# Substitutions at a modelled nanobody–ferredoxin interface

The starting design was a 117-residue nanobody (VHH) directed at a bacterial ferredoxin, against which it had no reliably defined orientation. All structures and changes in binding described here were computed from predicted interfaces, and none was measured.

Target sequence: METELKAAVASLGLEQYRRHIFLCADQTEAKCCAKEAGLAAWEFLKARLKELKLVGPEPLVFRTKANCLRVCVQGPVAVVYPEGVWYHSCHPPVLERIIQEHLIGGRVVTEFAFATNPHFGPA

Starting design: EVQLVESGGGLVQTGGSLRLSCTASGSTISDYYMGWYRQVPGTQYELVAGIFSDGSTIYEDSVKGRFTISRDNAKNTLYLQMNSLKPEDTGMYYCAGADYKTGSASWGQGTQVTVSS

Folding the sequences together gives this model.
């Protein structure tokens, strides 16, 4: 494994986090929500996960900005794995609930969940 | 922590108007993202309107042109002016806000809006 890749694995804790949130933001065309709303949600998520110390070399959570998650209504749209829960209307107040209840607490935020498809791959 | 209390809900005829208020205490909301959400019992919550710290706004398509979100920083209060109300607008309306600096977020307890046909 390349030394640069080993450094990235260590610095990001790629083998340690328990949950991964993908957030639809920064779309070339604003199909699920206004681009400004998606970017604001993304900036909140990044800042909040850092403030709560949920990311870094010993992370609980990993986060990814996606240009599109293919669900182009009622955005920003997010999905959280491994539970496979899809959330709509993910502006900052909703993201905070997802952070506290789901990413930290392991409980689905049912008020904003619109689909669930758990992925339980080989250990 | 900020506490949010909604008021101004009630019963109104189709085509009527209501103004919802959300009064904040404990912190100022001038730098918050603030939004109105609604739920019909047995359904998912949906965003109605949002206002960012820079004053820019977003609206769900079903309310554009009929609803106006605004904020009065001097009164620490968020408003939703609802015009041309339809029975489909019936629901419990919640005020919510999040502070970008601290990431703190709060939700109100809701105010009922009922639009009769």
């Amino acid at each position: 494994m390349e030394t640069e890749l080993k450094a990235a694995v260590a610095s990001l804790g790629l083998e340690q986090y328990r949950r991964h949130i993908f957030l639809c933001a920064d779309q070339t065309e604003a199909k699920c929500c206004a681009k400004e709303a998606g970017l604001a949600a993304w900036e909140f998520l990044k800042a909040r996960l850092k403030e709560l110390k949920l990311v870094g070399p010993e992370p609980l959570v990993f986060r990814t900005k996606a240009n599109c998650l293919r669900v182009c209504v009622q955005g920003p749209v997010a999905v959280v794995y491994p539970e496979g829960v899809w959330y709509h209307s993910c502006h900052p107040p909703v993201l905070e609930r997802i952070i506290q209840e789901h990413l930290i607490g392991g409980r689905v935020v049912t008020e904003f969940a619109f689909a669930t498809n758990p992925h339980f791959g080989p250990a | 922590e900020v506490q949010l209390v909604e008021s101004g809900g009630g019963l109104v005829q189709t085509g009527g108007s209501l103004r919802l208020s959300c009064t904040a205490s404990g912190s100022t909301i001038s730098d918050y993202y603030m939004g109105w959400y609604r739920q019909v019992p047995g359904t998912q919550y949906e965003l109605v309107a949002g206002i960012f710290s820079d004053g820019s706004t977003i609206y769900e398509d079903s309310v554009k042109g009929r609803f106006t979100i605004s904020r009065d920083n001097a009164k620490n209060t968020l408003y939703l002016q609802m015009n041309s109300l339809k029975p489909e607008d019936t629901g419990m309306y919640y005020c919510a806000g999040a502070d970008y600096k601290t990431g703190s977020a709060s939700w109100g307890q809701g105010t009922q809006v009922t639009v009769s046909s």

Residues are numbered sequentially along each chain, without an antibody numbering scheme. Each mutant was made from, and compared with, the working design, meaning the best design up to that point. Substituted residues always belong to the binder, whose three variable loops are called CDR1, CDR2 and CDR3.

## The three binding loops

Ile58→Leu in CDR2, together with Gly97→Arg in CDR3, was predicted to make the nanobody a looser binder than the starting design. The first substitution only moved a branch point in a hydrophobic side chain, whereas the second introduced bulk and positive charge. Neither complex was well defined, so no contact could account for the loss.

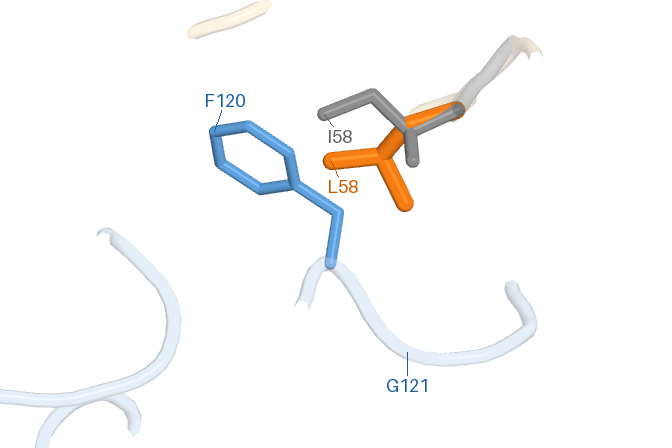
Ile58→Leu is shown near target Phe120 and Gly121, with the old binder laid onto the new pose, the old side chain in gray, the new one in orange and target residues in blue. Each close-up shows one of several predicted models, with close polar atoms joined by dashes; the text counts only contacts that most of the models share.

The form carrying Ile29→Leu in CDR1 and Ala105→Leu in CDR3 performed worse in the model than the working design. One hydrophobic side chain was reshaped and another enlarged, but the binder's placement remained uncertain and the two effects could not be separated.

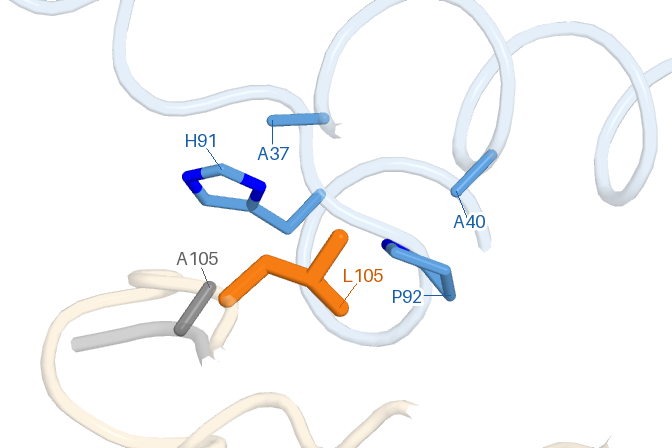
Ala105→Leu is shown with target Ala37, Ala40, His91 and Pro92, the old binder overlaid on the new pose.

The variant combining Ile58→Leu with Ala98→Ser, which added a hydroxyl to CDR3, was predicted to lose affinity. Again no dependable binding mode emerged. Leu58 had now appeared in two unfavorable pairs, though never alone.

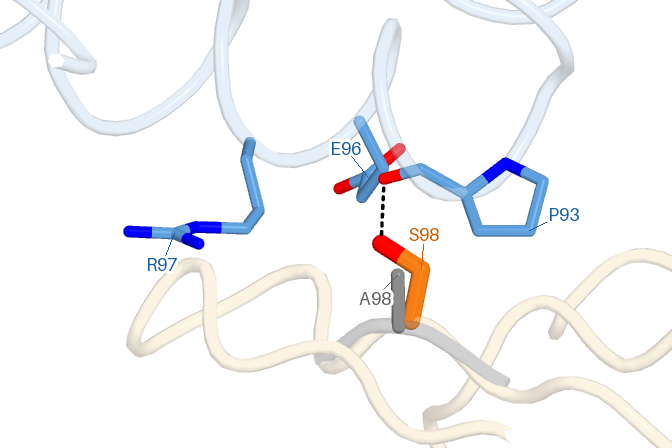
Ala98→Ser is shown with target Pro93, Glu96 and Arg97, the old binder overlaid on the new pose.

For Asp99→Tyr with Gly103→Ala, both in CDR3, computed binding deteriorated. The pair exchanged a charge for an aromatic ring and restricted a flexible backbone position, but the complex was too uncertain to show which mattered.

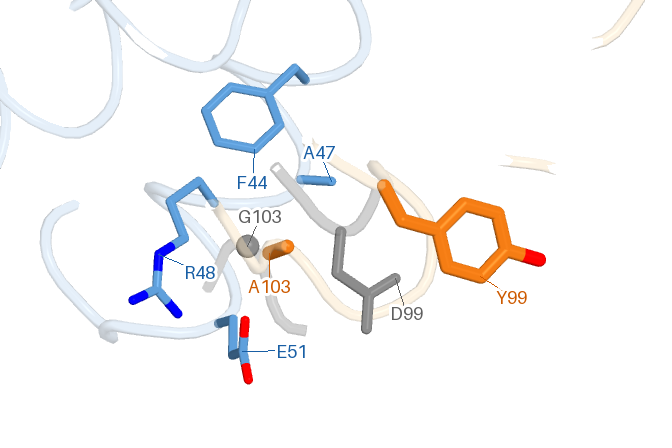
Asp99→Tyr and Gly103→Ala are shown with target Phe44, Ala47, Arg48 and Glu51.

With Ala98→Val and Asp99→Gly included, the binder was expected to underperform the working design. CDR3 gained a branched side chain and lost the adjacent acidic one, still without settling on the target. The starting sequence remained the working design.

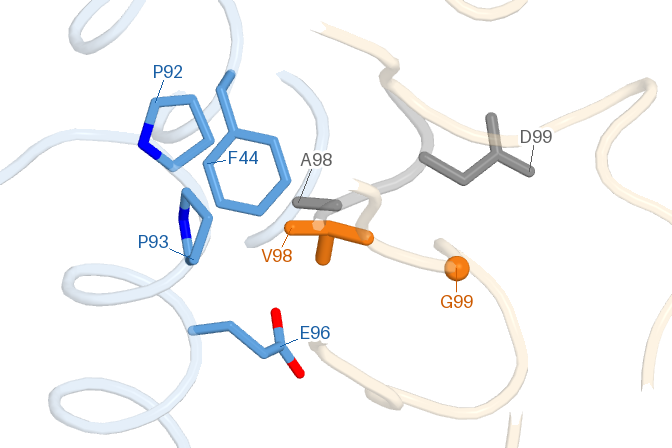
Ala98→Val and Asp99→Gly are shown with target Phe44, Pro92, Pro93 and Glu96.

Ile58→Asp in CDR2, together with Tyr100→Glu in CDR3, was predicted to make the nanobody a tighter binder. A defined pose appeared, in which Asp58 lay at the edge of contact with His91 in a target loop and Glu100 grazed Phe44 on a target helix. A carboxylate can accept a hydrogen bond from histidine, as isoleucine and leucine cannot, which may have favored Asp58. The contacts were too slight to assign credit, however, and both substitutions were carried forward.

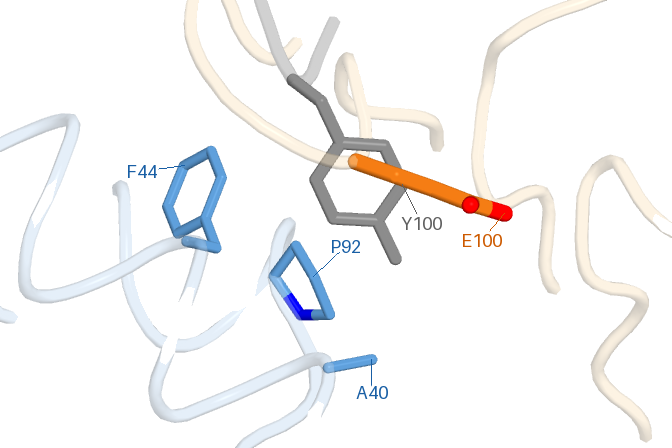
Tyr100→Glu is shown with target Ala40, Phe44 and Pro92.

The form carrying Phe52→Trp in CDR2 and Thr102→Ser in CDR3 performed far better in the model than the working design. Phe52 had rested against the target's helical Ala37 and Ala40, and the larger indole kept these contacts while reaching target His91 and Pro92. A broad ring plausibly suited this spot because the small alanines left it room to span helix and neighboring loop. Ser102 formed a hydrogen bond to target Glu51, which Thr102 had only brushed. Either substitution could have contributed, and both entered the working design.

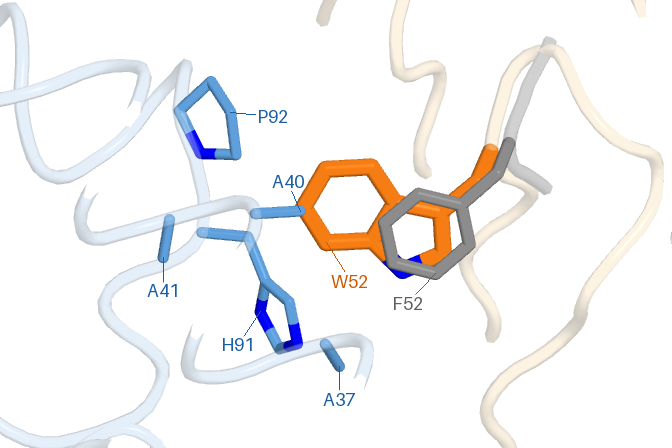
Phe52→Trp is shown with target Ala37, Ala40, Ala41, His91 and Pro92.

## CDR3 and the target helices

The Ala96→Thr and Gly103→Ser variant was predicted to lose a great deal of affinity. In the working design, binder Ala96 had sat against target Pro93, and the backbone of Gly103 had hydrogen-bonded to target Glu51. With larger, polar side chains at both CDR3 positions, the binder could no longer be placed reliably. Crowding at either site was a possible cause.

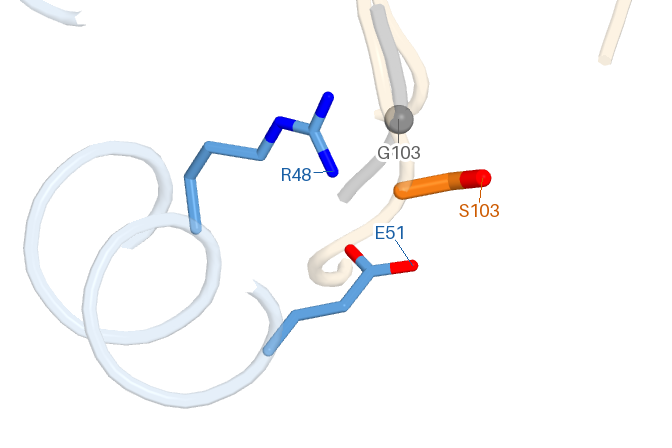
Gly103→Ser is shown with target Arg48 and Glu51.

For Ala98→Pro with Gly103→Trp, computed binding deteriorated sharply. Binder Ala98 had nestled among target Phe44, Pro92 and Pro93, a nonpolar patch suited to a methyl group, while Gly103 had made its backbone bond to target Glu51. The mutant had no well-defined pose. Proline constrains the backbone and tryptophan needs far more room than glycine, so either might have distorted the loop.

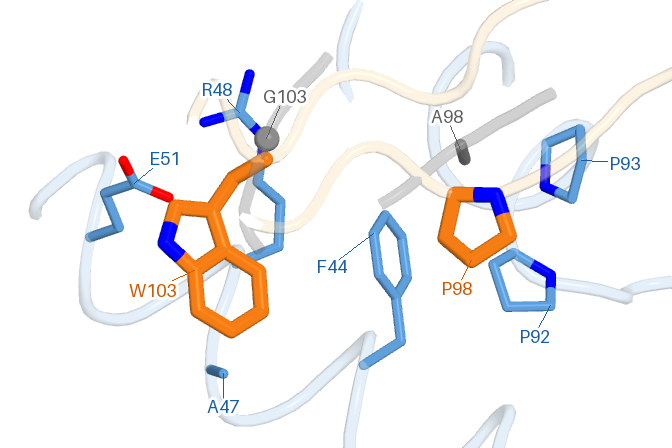
Ala98→Pro and Gly103→Trp are shown with target Phe44, Arg48, Glu51, Pro92 and Pro93.

With Gly97→Asn and Gly103→Leu included, the binder was expected to fall far short of the working design. Position 97 stayed in marginal contact with target Pro93. The backbone hydrogen bond at position 103 switched from target Glu51 to target Arg48, and the leucine lay against both. Binder Tyr32 also gained a hydrogen bond to the backbone of target Ala40 and contact with target Pro92. These additions did not explain the loss, and may have reflected a shift into a less favorable fit.

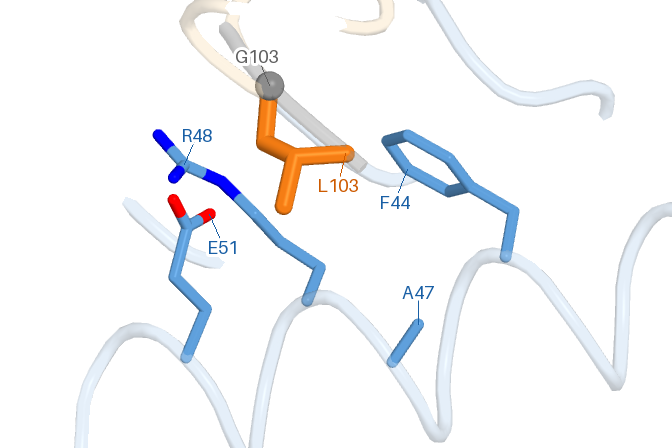
Gly103→Leu is shown with target Phe44, Ala47, Arg48 and Glu51.

Gly103→Tyr with Ser104→Thr was predicted to make the nanobody a much looser binder. Tyr103 leaned on target Ala47, and its backbone bonded to target Arg48 in place of Glu51. Position 104 exchanged faint contacts with target Arg48 and Glu96 for an equally faint one with target Phe44. Bulk at position 103 again appeared to reposition the loop, although the second substitution prevented a firm attribution. None of these four CDR3 pairs was retained.

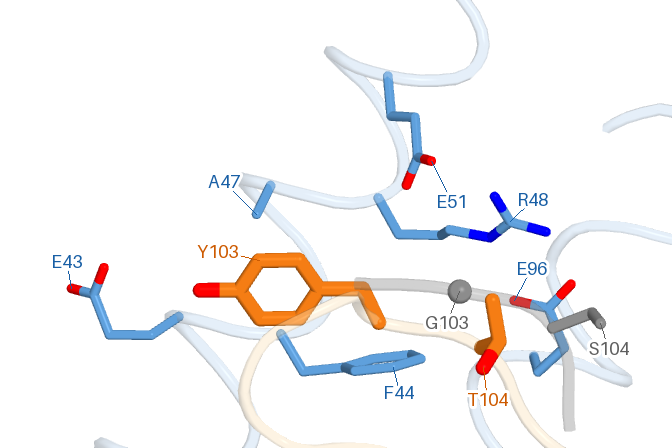
Gly103→Tyr and Ser104→Thr are shown with target Phe44, Ala47, Arg48, Glu51 and Glu96.

## CDR1 and CDR3 side chains

The Thr28→Ile form performed on a par with the working design in the model. This CDR1 position made no persistent contact with the target as either threonine or isoleucine, so the added hydrophobic surface presumably had nothing to cover. Thr28 was kept.

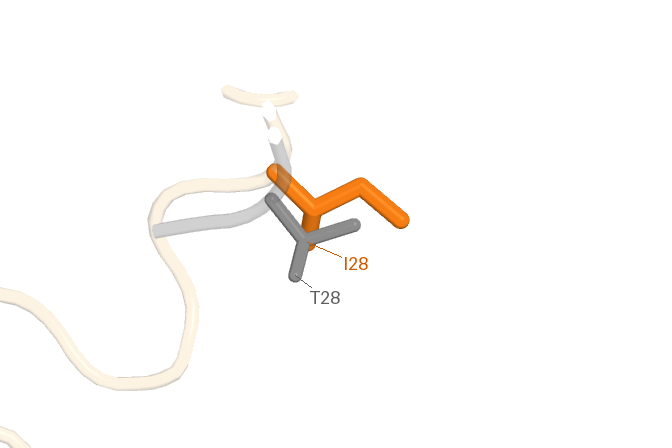
Thr28→Ile is shown, with no target residue close enough to be drawn.

The Asp99→Val variant was predicted to gain affinity. This CDR3 position only skimmed target Phe44 before and after the change, but binder Ser102 gained packing against target Ala47. The benefit may therefore have been indirect, with an uncharged, β-branched residue helping to shape the loop. Tyrosine and glycine had also removed the charge, in unfavorable mutants, but they lacked that branching and each came with a second substitution. Val99 joined the working design.

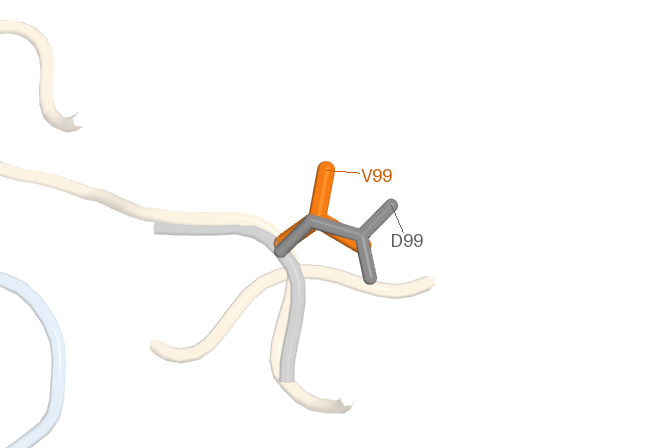
Asp99→Val is shown, with no target residue near enough to appear.

For Gly97→Tyr, computed binding deteriorated severely. The ring gained nothing beyond the glancing contact that glycine had made with target Pro93, while binder Ser102 lost both its packing on target Ala47 and its hydrogen bond to target Glu51. A large residue near the base of CDR3 thus seemed to disturb contacts farther along the loop, consistent with the earlier unfavorable pairs containing Arg97 or Asn97. Gly97 was kept.

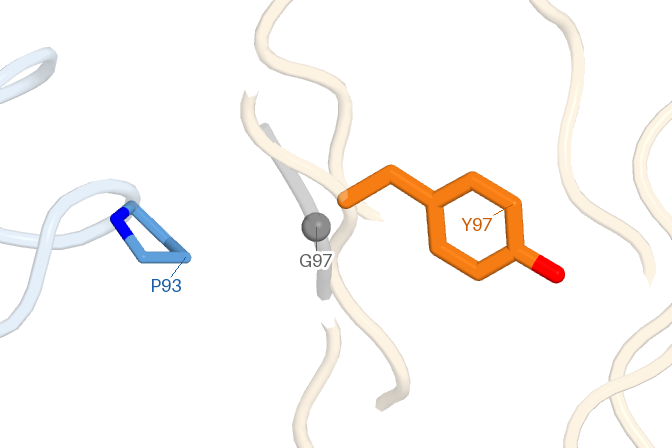
Gly97→Tyr is shown with target Pro93.

With Ser104→Asp included, the binder was expected to underperform the working design. Serine had lightly contacted target Arg48 and Glu96, whereas aspartate stayed near Arg48 alone, and binder Ser102 lost its packing against target Ala47. Repulsion from target Glu96 may have outweighed any attraction to the arginine. The substitution was dropped.

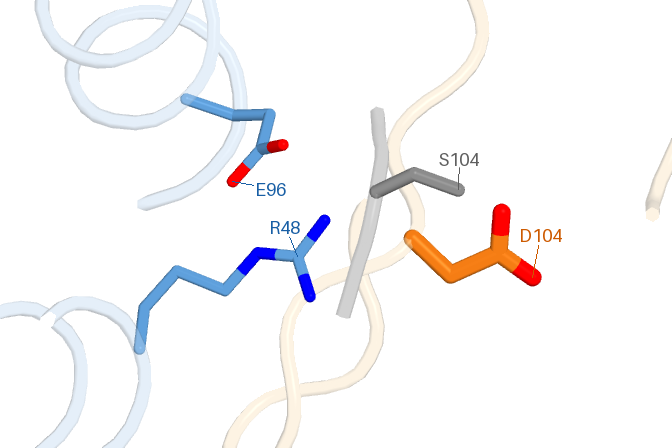
Ser104→Asp is shown with target Arg48 and Glu96.

The reversion Ser102→Thr was predicted to leave binding neither tighter nor looser. Threonine preserved the packing against target Ala47 and the hydrogen bond to target Glu51, suggesting that either small hydroxyl residue could serve in this background. A hydrogen bond from binder framework Gln44 to the backbone of target Thr110 disappeared at no evident cost. Ser102 stayed in the working design.

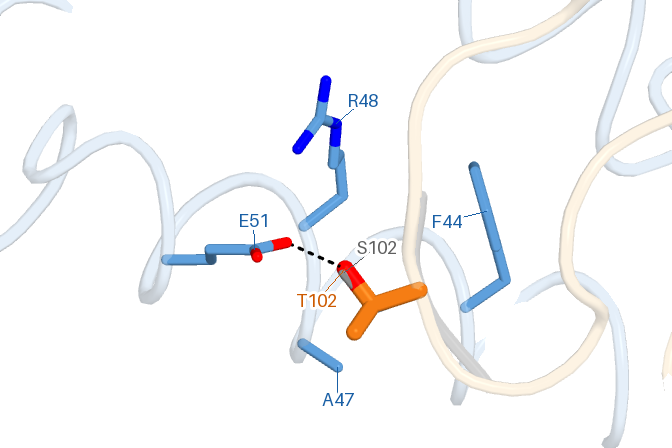
Ser102→Thr is shown with target Phe44, Ala47, Arg48 and Glu51.

The Gly103→Ala form performed far worse in the model than the working design. By this stage Gly103 made only light contact with target Phe44, Arg48, Glu51 and Glu96, and alanine did the same, so the contacts offered no explanation. Glycine can adopt backbone angles that other residues disfavor, and a need for such a conformation would fit the losses in every mutant that replaced it. Here the effect was isolated to a single added methyl group, and Gly103 was retained.

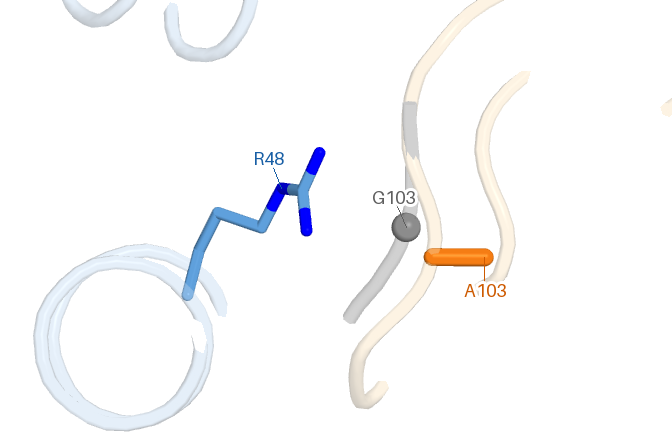
Gly103→Ala is shown with target Arg48.

The Ser104→Gln variant was predicted to keep the affinity of the working design. Glutamine maintained the slight contacts with target Arg48 and Glu96. Tolerance of this longer, neutral side chain suggested that the loss with aspartate had arisen from charge more than size. Ser104 was left in place.

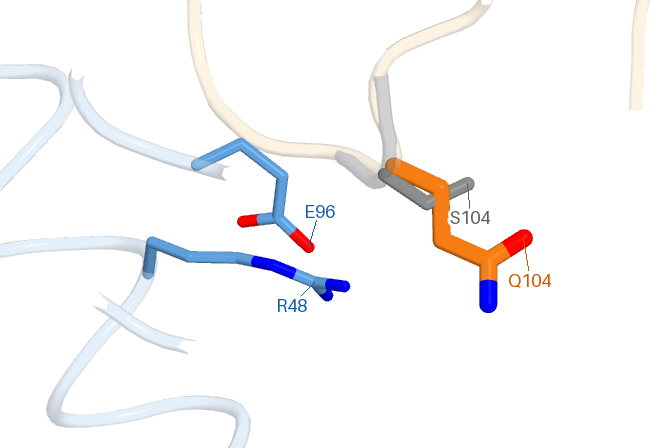
Ser104→Gln is shown with target Arg48 and Glu96.

## CDR2 and CDR3 along a shared target helix

For the reversion Trp52→Phe with Lys101→Arg, computed binding deteriorated greatly. Phe52 still lay against target Ala37 and Ala40 but no longer reached target Pro92. Lys101 had brushed target Glu43, Phe44 and Ala47, whereas arginine brushed only Ala47, and binder Ser102 lost its packing on that residue. Together with the neutral reversion at position 102, this pointed to Trp52 as an important contributor, although Arg101 may have shared in the loss. Neither substitution was adopted.

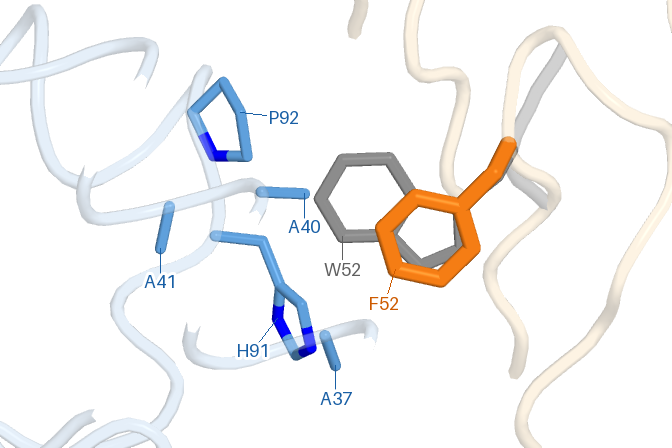
Trp52→Phe is shown with target Ala37, Ala40, Ala41, His91 and Pro92.

## The interface as a whole

The best design overall carried Phe52→Trp, Ile58→Asp, Asp99→Val, Tyr100→Glu and Thr102→Ser. It was predicted to bind far better than the starting design, through a confidently modelled interface.

Final design: EVQLVESGGGLVQTGGSLRLSCTASGSTISDYYMGWYRQVPGTQYELVAGIWSDGSTDYEDSVKGRFTISRDNAKNTLYLQMNSLKPEDTGMYYCAGAVEKSGSASWGQGTQVTVSS

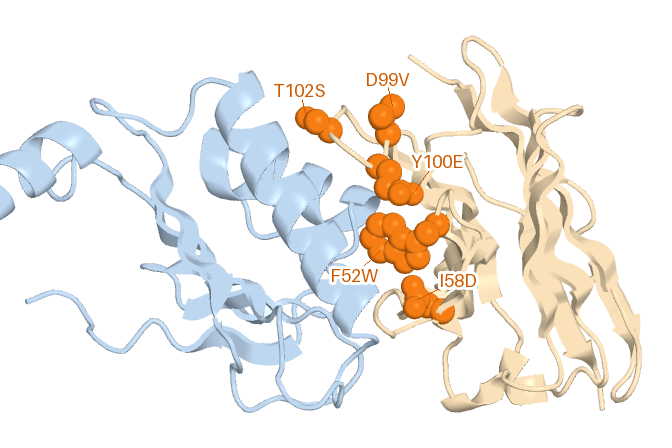
The final complex is shown with the target in pale blue, the binder in pale orange and the side chains that differ from the start as orange spheres.

Much of the interface centered on target His91 to Val94. Binder Tyr33 covered target His91, Pro92 and Pro93, while binder Ala96, Ala98 and Ala105 gathered around target Pro93. The framework also took part. Its Tyr37 and Trp107 lay against target Val94 and Phe112, with Trp107 extending to target Pro93 and Arg97. Binder Gln44 hydrogen-bonded to the backbone of target Thr110 and Ala113, and binder Tyr45 rested on target Glu111 and Phe112 while its backbone bonded to target His88 and Glu111. Tyr33 and these framework residues were never varied, so their roles were inferred from the structure alone.

Against this target, the predictions favored keeping that aromatic and small nonpolar surface, with a broad tryptophan ring at binder position 52 bridging target Ala37, Ala40 and Pro92. They also favored Asp58, which in the final model hydrogen-bonded to target His91, although its benefit was never separated from that of Glu100. In CDR3 they favored valine over aspartate at 99, serine or threonine at 102 to meet target Ala47 and Glu51, and a neutral polar residue at 104. They disfavored aspartate at 104, bulk at 97 and every replacement tried for Gly103, even alanine. Larger residues at 96, 98 and 105 were also disfavored, on the weaker evidence of paired substitutions.